Scientist: The target is pyrroline-5-carboxylate reductase from Helicobacter, an enzyme of proline synthesis. The site is a patch of helices and neighbouring loops, and the binder is a nanobody.

Target sequence: MNNLLFIGYGHMTQAILKGMRAFLNPQQNIIIAGRNPANIEPFLKQEGLDFIKLKACNTICVDDMVVFLTLKPYAFNQFTYTGVANAVLSALAGVSIATLKQHLTANVFVRFMPNIAASMGLSATTMYLEPANTPQTPHLVTLLECFGSVVSVDKEHLIDASMATNGSSLAFLSLVAQGLIDAGVREGLSYKQAFRLVQRSFEGFASLLTTQSPQDITTAICTPGGASIEGLSVLEDRGVRGALMQACHAAVNKYR

Starting nanobody: QVQLVESGGGPVEAGGSLRLSCAASGRTDSIHVMAWFRQAPGKEREFLSVLVIRTGISSIADSVKGRFTMSRDPAKITVYLQMNGLKPEDTAVYYCAALRRPSLRDLSLPSSYDDWGQGTQVTVSS

This is the structural model for those sequences.
Amino acid sequence: MNNLLFIGYGHMTQAILKGMRAFLNPQQNIIIAGRNPANIEPFLKQEGLDFIKLKACNTICVDDMVVFLTLKPYAFNQFTYTGVANAVLSALAGVSIATLKQHLTANVFVRFMPNIAASMGLSATTMYLEPANTPQTPHLVTLLECFGSVVSVDKEHLIDASMATNGSSLAFLSLVAQGLIDAGVREGLSYKQAFRLVQRSFEGFASLLTTQSPQDITTAICTPGGASIEGLSVLEDRGVRGALMQACHAAVNKYR
Amino acid sequence: QVQLVESGGGPVEAGGSLRLSCAASGRTDSIHVMAWFRQAPGKEREFLSVLVIRTGISSIADSVKGRFTMSRDPAKITVYLQMNGLKPEDTAVYYCAALRRPSLRDLSLPSSYDDWGQGTQVTVSS
Repeated sequence: MNNLLFIGYGHMTQAILKGMRAFLNPQQNIIIAGRNPANIEPFLKQEGLDFIKLKACNTICVDDMVVFLTLKPYAFNQFTYTGVANAVLSALAGVSIATLKQHLTANVFVRFMPNIAASMGLSATTMYLEPANTPQTPHLVTLLECFGSVVSVDKEHLIDASMATNGSSLAFLSLVAQGLIDAGVREGLSYKQAFRLVQRSFEGFASLLTTQSPQDITTAICTPGGASIEGLSVLEDRGVRGALMQACHAAVNKYR
Repeated sequence: QVQLVESGGGPVEAGGSLRLSCAASGRTDSIHVMAWFRQAPGKEREFLSVLVIRTGISSIADSVKGRFTMSRDPAKITVYLQMNGLKPEDTAVYYCAALRRPSLRDLSLPSSYDDWGQGTQVTVSS
């Protein structure tokens, strides 16, 4: 379907558009709507997407559109919506489909939770559809896959739970990366060397996870009496695994 | 390049069942979506079903809902079309199609697909 409507023009909209860029062309009907959509013009120019139409409005017609809701949750109810959308795809944290239905009519409602790697086409995205298994469902999955990988969940509340695994988790991984970089510098590497090696280690680890569990990877590296098991024992002694579980729980509870 | 080979067609009595398969070879890691179409004599290709390879999520056209089911091999290189309660009107050449990348295209349209099999004939006798 060639009729895309983005309601919102902030960082999330920009990340999705950048991740989808290779699949967009000037012949598609793509609109960014809101109160001040001109604010996205510098981004559109920078990315070669200035063919996208901008519509400043308070009343938004969604007839026959595939609608991305990517604005701040508090702004969603500031607009009047008319018409029947083909689909509504909401990235609004904490806003249920029941709440969306109070303001919008659509053939399908989707909640999705991407992450900031969407701008690189590498989002880890969860999605929930209502109703499930419509003729449009595979099309909506392939649409979201334009900016990353999609995991479908069968209960709406699992969208909120996914904050733990693919929402806030990149921030937690950034903390780990900084710790390893600093450790390398402490042991005598230059900052540039440590940064490069940690970056490559994350890349390799992600690849190993395609065929191995974290436990399998640990077992393969930790030889009896070796250095790796000694380091891992320190991390276990400090409760790193439990701290991550608590951090994730705190993030998920923000919207409960 | 992706090559698609359909199998499992043939003659069948009305009310019977057939299971079609489509095996993909070549650059199968590039396959994103696979679909089934059919073409009866003198008619345009009709969309039957589609499946997103990575997720296993599928849908079936209303005209055959309840009778036809699409599924995949867990190894992700073969898809199936299970056809039950066959009618003479189901007589057609059945085609497998593949789309190699995520897309904004309408998956019900034949023009959206990159690769096609040669087709397999299904003939339903009354």

Colleague: Every structure and binding effect here is a model prediction, not an experimental finding. Numbering is sequential along each chain, without an antibody scheme. Each trial is compared with the parent sequence, the best design so far.

Scientist: The first trial makes p.Ile57Met and p.Ser103Met in the binder. Ile57, in CDR2, rests against target Thr137 and Val141; Ser103, in CDR3, grazes target Thr142, Leu143 and Cys146. Is predicted binding more or less avid?

Colleague: Less avid, it seems. The variant cannot be placed reliably, so contacts offer no explanation.

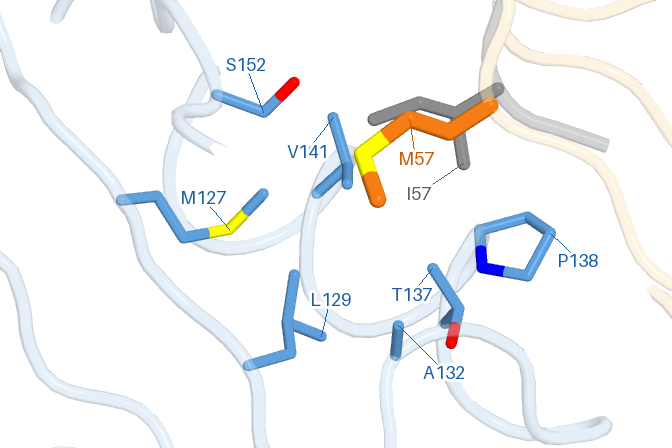
The p.Ile57Met change near target Thr137, Pro138 and Val141, with the old side chain gray, the new orange and target residues blue. Each close-up shows one of several predicted models, with close polar atoms joined by dashes; a bond that most other predictions lack is treated as absent in the text.

Scientist: Next come p.His32Met and p.Ser103Arg. His32, in CDR1, hydrogen-bonds to target Glu145. What is the expected affinity change?

Colleague: A decrease, with no dependable structure. Methionine cannot replace that bond, but either change could be responsible.

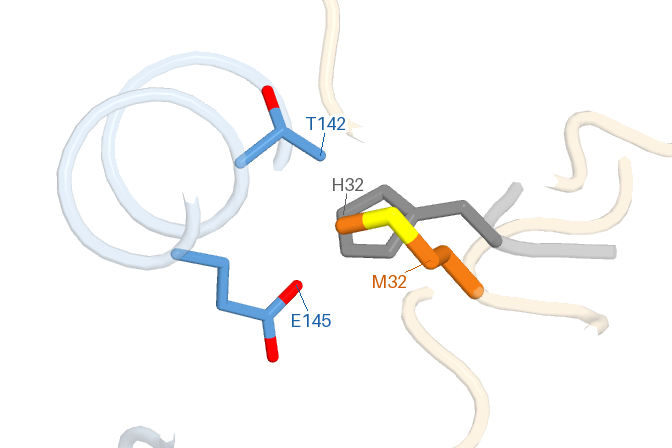
The p.His32Met change beside target Thr142 and Glu145.

Scientist: Do p.Ile57Gly and p.Ser103Gly, removing the side chains beside target Val141 and Cys146 respectively, leave affinity intact?

Colleague: No, predicted affinity drops. The placement is uncertain, though glycine may sacrifice packing and loosen both loops.

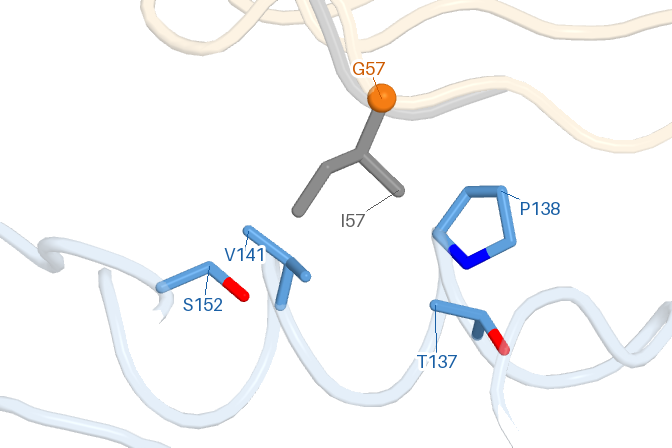
The p.Ile57Gly variant laid onto the parent's pose, near target Thr137, Pro138 and Val141.

Scientist: Binder Ile53 has no stable target contact, and Ser58 brushes target Asn133 and Pro138. After p.Ile53Leu and p.Ser58Thr, is binding more or less avid?

Colleague: Less avid, by prediction. No trustworthy arrangement emerges, and those sparse contacts don't explain the loss.

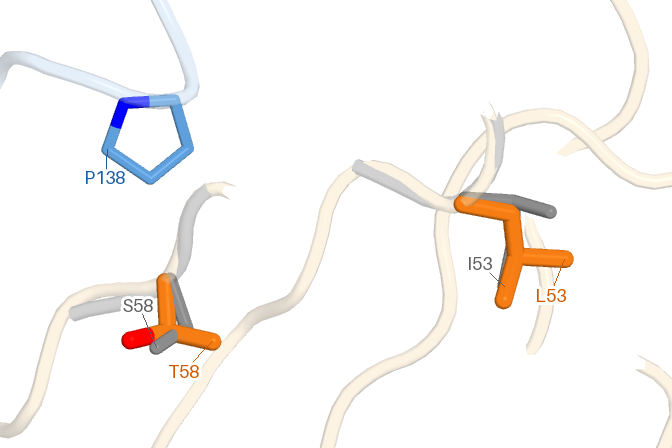
The p.Ser58Thr and p.Ile53Leu changes with target Pro138.

Scientist: Binder Ser59 lies against target Pro135 and Pro138, and binder Pro102 against target Phe23, Glu145 and Cys146. What is expected of affinity with p.Ser59Asp and p.Pro102Asn?

Colleague: A decrease. The new contacts are uncertain, but more polar side chains may suit these largely nonpolar surfaces poorly.

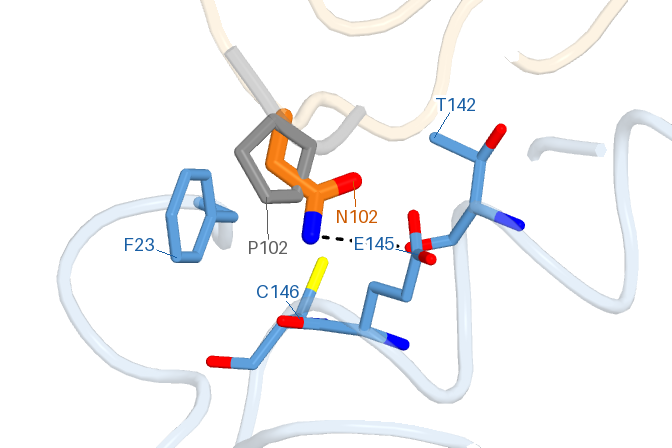
The p.Pro102Asn change near target Phe23, Glu145 and Cys146.

Scientist: Binder Ser103 skims the target helix around Thr142, and binder Arg105 just reaches target His139. Do p.Ser103Thr and p.Arg105Asn leave affinity intact?

Colleague: No, predicted affinity actually increases, and this becomes the parent sequence. Thr103 keeps the same light contacts, Asn105 brushes target Met1 and His139, and binder Leu104 gains packing against target Leu24. Together the changes may seat CDR3 better.

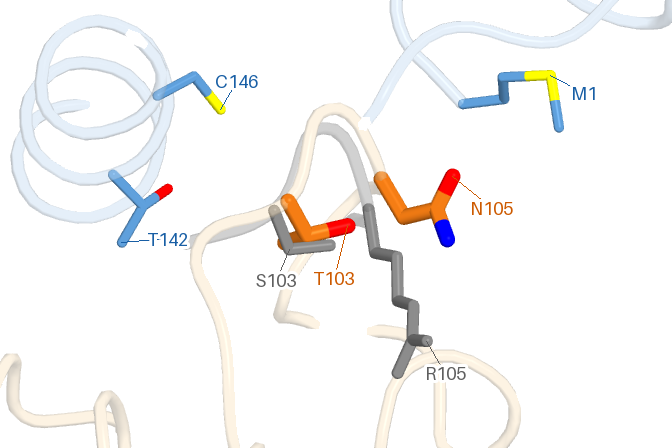
The p.Ser103Thr and p.Arg105Asn changes with target Met1, Thr142 and Cys146.

Scientist: Now take p.Ser59Pro and p.Ser108Ile. Ser59 meets target Pro135 and Pro138, while Ser108 grazes target His139. Does the nanobody bind more or less avidly?

Colleague: Far less avidly, the prediction suggests, with no reliable placement. Proline might distort the end of CDR2, but its effect isn't isolated.

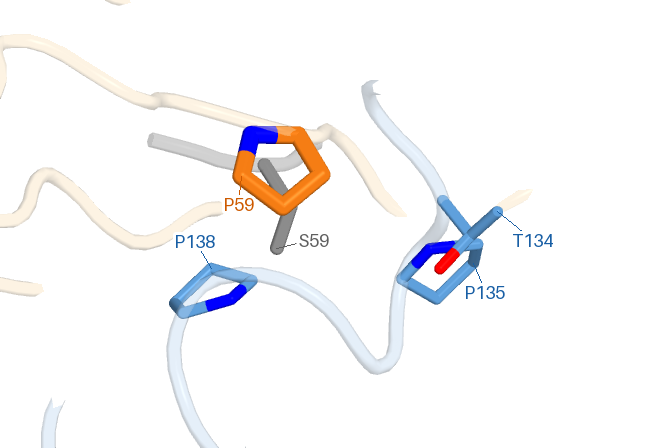
The p.Ser59Pro change beside target Thr134, Pro135 and Pro138.

Scientist: Binder Gly56 has no lasting contact. Binder Leu104 nestles among target Leu4, Phe23, Leu24, Leu143 and Cys146, its backbone hydrogen-bonding to Asn2. What affinity change is expected from p.Gly56Glu and p.Leu104Val?

Colleague: An increase, and both are carried forward. Glu56 finds no steady partner; Val104 retains target Phe23, Leu24, Leu143 and the Asn2 bond. New hydrogen bonds join binder Ser59 to the target's Pro135 backbone and binder Asn105 to target Gln28. A smaller hydrophobic residue may let the loops settle, although Glu56 could contribute.

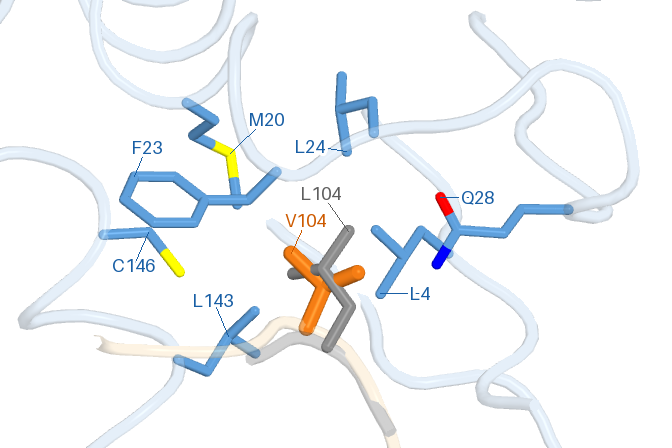
The p.Leu104Val change among target Leu4, Met20, Phe23, Leu24 and Leu143.

Scientist: Binder Arg101 leans on target Phe23. Binder Asn105 bonds to target Gln28 and, through its own backbone, His139. Do p.Arg101Ala and p.Asn105Glu leave affinity intact?

Colleague: Yes, predicted affinity is about the same, so the parent sequence stays. Ala101 only grazes Phe23, while Glu105 keeps both hydrogen bonds, perhaps the more useful interactions.

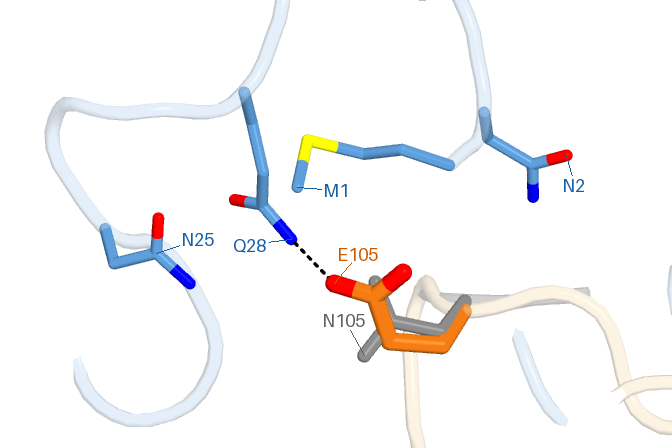
The p.Asn105Glu change near target Met1, Asn2 and Gln28.

Scientist: Binder Ser58 and Leu109 lightly touch target Pro138 and Met1, respectively. After p.Ser58Trp and p.Leu109Pro, is binding more or less avid?

Colleague: More avid in the model, giving a new parent sequence. Trp58 still only brushes Pro138, and Pro109 has no steady contact. Binder Val52 gains target Val141, binder Val104 trades target Phe23 for Met20, and binder Asn105 packs against target Met1 but loses its His139 bond. The benefit seems indirect, perhaps through loop shape.

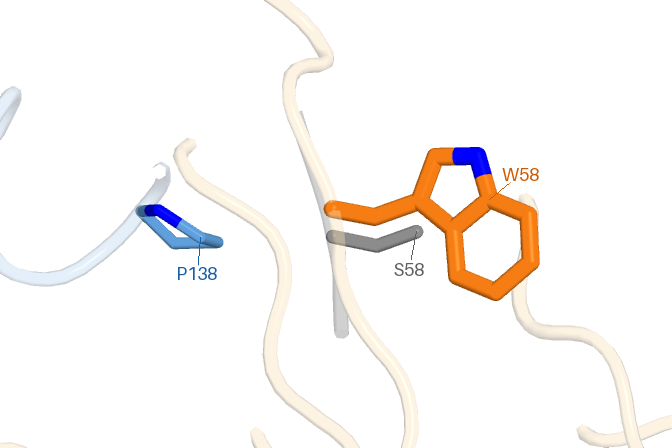
The p.Ser58Trp change beside target Pro138.

Scientist: Binder His32 and Asp106 hydrogen-bond to target Glu145 and His139, respectively. What is the expected affinity change with p.His32Ser and p.Asp106Ser?

Colleague: None to speak of, and neither is kept. Both bonds give way to glancing contacts, and binder Val52 and Asn105 lose some interactions. A new bond from the binder's Thr103 backbone to target Thr142 may compensate.

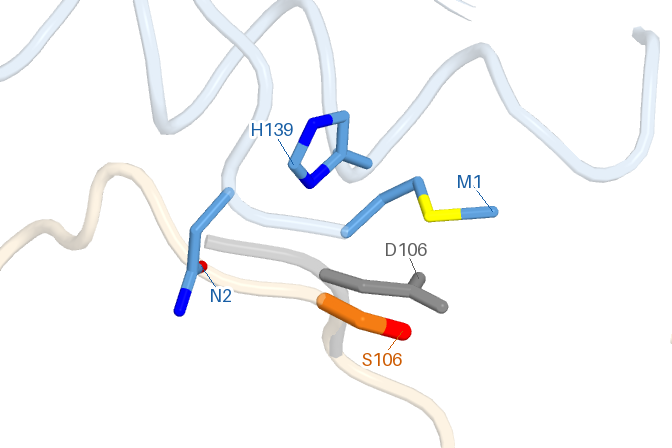
The p.Asp106Ser change near target Met1, Asn2 and His139.

Scientist: Binder Val33 skims target Thr142, while binder Ile57 covers target Thr137, Pro138 and Val141. Do p.Val33Arg and p.Ile57Leu leave affinity intact?

Colleague: No, predicted affinity drops sharply, leaving no credible bound arrangement. Arginine may crowd the helix, or leucine may fit less well.

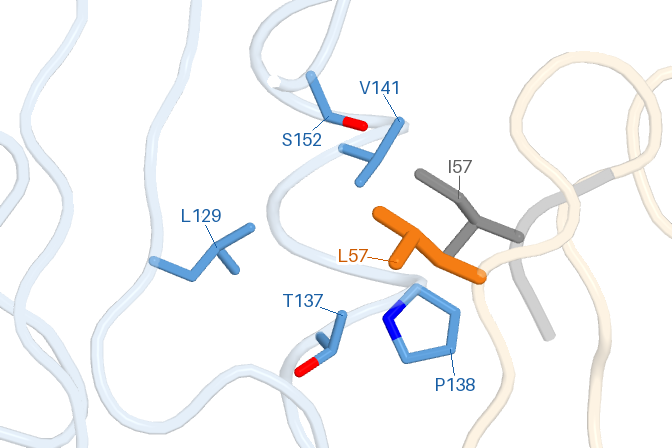
The p.Ile57Leu change near target Thr137, Pro138 and Val141.

Scientist: Consider p.Arg101Leu and p.Thr103Met. Arg101 rests on target Phe23, and Thr103 grazes target Thr142, Leu143 and Cys146. Is modelled binding more or less avid?

Colleague: Much less avid, it seems. Leu101 only brushes Phe23, and Met103 adds no packing. Binder Val104 swaps target Met20 for Phe23, binder Val52 loses target Thr142, and binder Asn105 loses a bond to the target's Asn2 backbone. A long residue at 103 might displace CDR3, though the changes aren't separated.

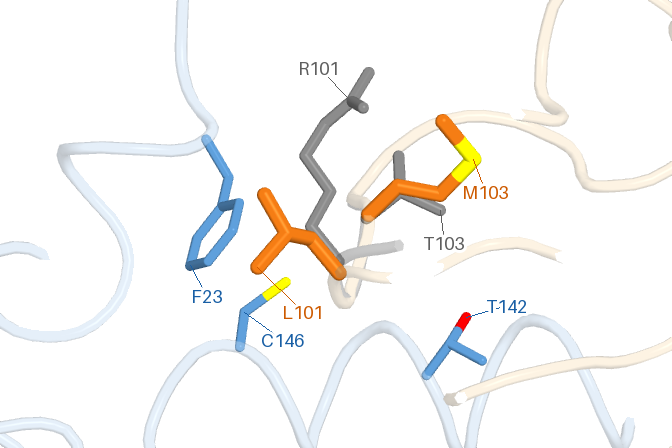
The p.Thr103Met and p.Arg101Leu changes with target Phe23, Thr142 and Cys146.

Scientist: What affinity change is expected from p.His32Ser and p.Arg101Tyr, replacing the partners of target Glu145 and Phe23?

Colleague: Essentially none, so the parent sequence stands. Both new residues touch those partners only lightly. Binder Asn105 regains its backbone bond to target His139 but loses its Met1 packing and Asn2 bond. Neither His32 nor Arg101 appears essential.

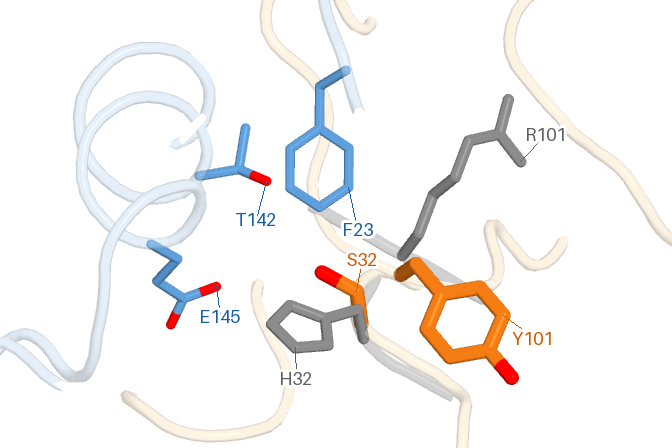
The p.His32Ser and p.Arg101Tyr changes with target Phe23, Thr142 and Glu145.

Scientist: Binder Val52 sits against target Pro138, Val141 and Thr142, and binder Asp106 bonds to target His139. Do p.Val52Arg and p.Asp106Leu leave affinity intact?

Colleague: No, computed affinity falls steeply, and the geometry is unresolved. Serine at 106 was tolerated, so I suspect the bulky charge at 52, but leucine may also hurt.

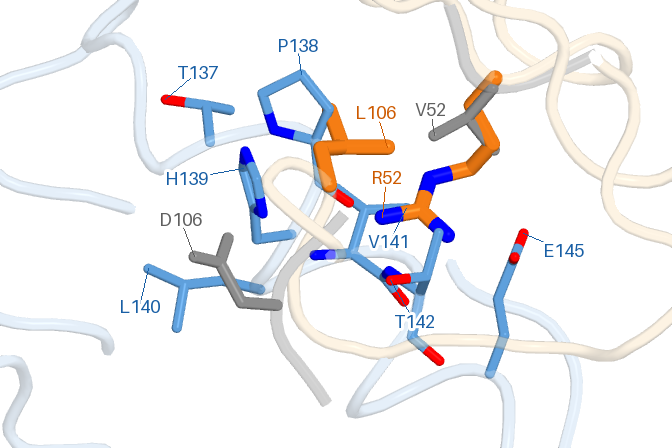
The p.Val52Arg and p.Asp106Leu variant laid onto the parent's pose, near target Pro138, His139, Val141 and Thr142.

Scientist: Binder Trp58 grazes target Pro138. Binder Ser59 contacts target Pro135 and Pro138, hydrogen-bonding to the former's backbone. After p.Trp58Tyr and p.Ser59Ile, is binding more or less avid?

Colleague: Far less avid, by prediction. Tyr58 still grazes Pro138, while Ile59 spreads onto target Asn133 and Thr134 but lacks the hydrogen bond. Binder Thr55 gains target Val141, and binder Ile57 loses Pro138. Broader packing may not make up for the small hydroxyl.

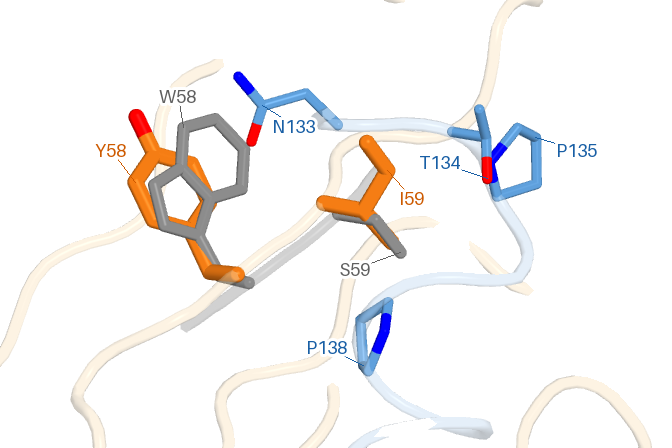
The p.Ser59Ile and p.Trp58Tyr changes with target Asn133, Thr134, Pro135 and Pro138.

Scientist: With binder Ile57 on target Thr137, Pro138 and Val141, and binder Ser59 bonded to target Pro135, what affinity change is expected from p.Ile57Val and p.Ser59Asp?

Colleague: A large decrease. Both keep their packing partners, but the bond disappears, plausibly because aspartate cannot donate to a backbone carbonyl. Binder Val52, Val104 and Asn105 also lose packing, despite new contacts from Thr55 and the Asn105 backbone. Neither change can be blamed alone.

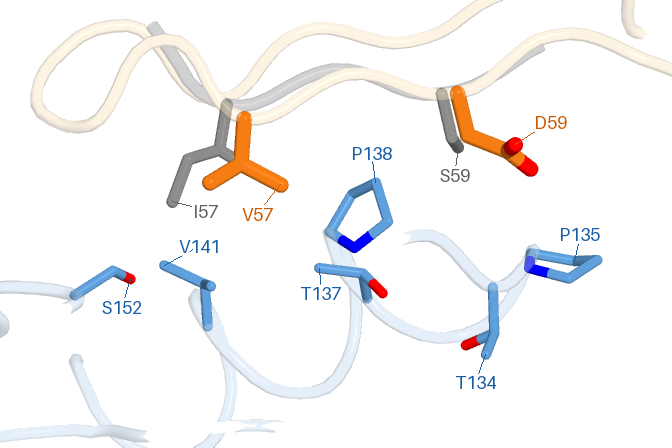
The p.Ile57Val and p.Ser59Asp changes near target Pro135, Thr137, Pro138 and Val141.

Scientist: Which design is best overall?

Colleague: The one carrying p.Gly56Glu, p.Ser58Trp, p.Ser103Thr, p.Leu104Val, p.Arg105Asn and p.Leu109Pro. Its predicted binding is far better than the start's, with moderate confidence in the interface.

Final sequence: QVQLVESGGGPVEAGGSLRLSCAASGRTDSIHVMAWFRQAPGKEREFLSVLVIRTEIWSIADSVKGRFTMSRDPAKITVYLQMNGLKPEDTAVYYCAALRRPTVNDLSPPSSYDDWGQGTQVTVSS

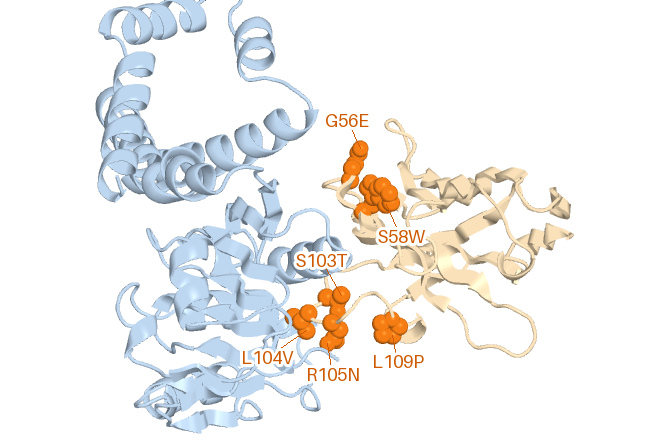
The whole final complex, target pale blue and binder pale orange, with side chains that differ from the start as orange spheres.

Scientist: What does this target want from a binder?

Colleague: The predictions favor hydrophobic side chains, binder Val50, Val52 and Ile57, over the target helix around Pro138 and Val141. Beside them, they favor a small hydrogen-bond donor, Ser59, for the target's Pro135 backbone.

In CDR3, they favor Pro102 against target Phe23 and Cys146, a modest Thr103, and a compact hydrophobic Val104 among target Met20, Leu24 and Leu143. A polar residue at binder position 105 reaches target Gln28, while binder Leu107 covers target Pro138, His139 and Thr142. Binder positions 32, 101 and 106 tolerate some substitutions.

They disfavor variants with arginine at binder position 33 or 52, long side chains at 103, or replacements for Ile57 or Ser59. Because every trial pairs changes, these single-position preferences remain inferences.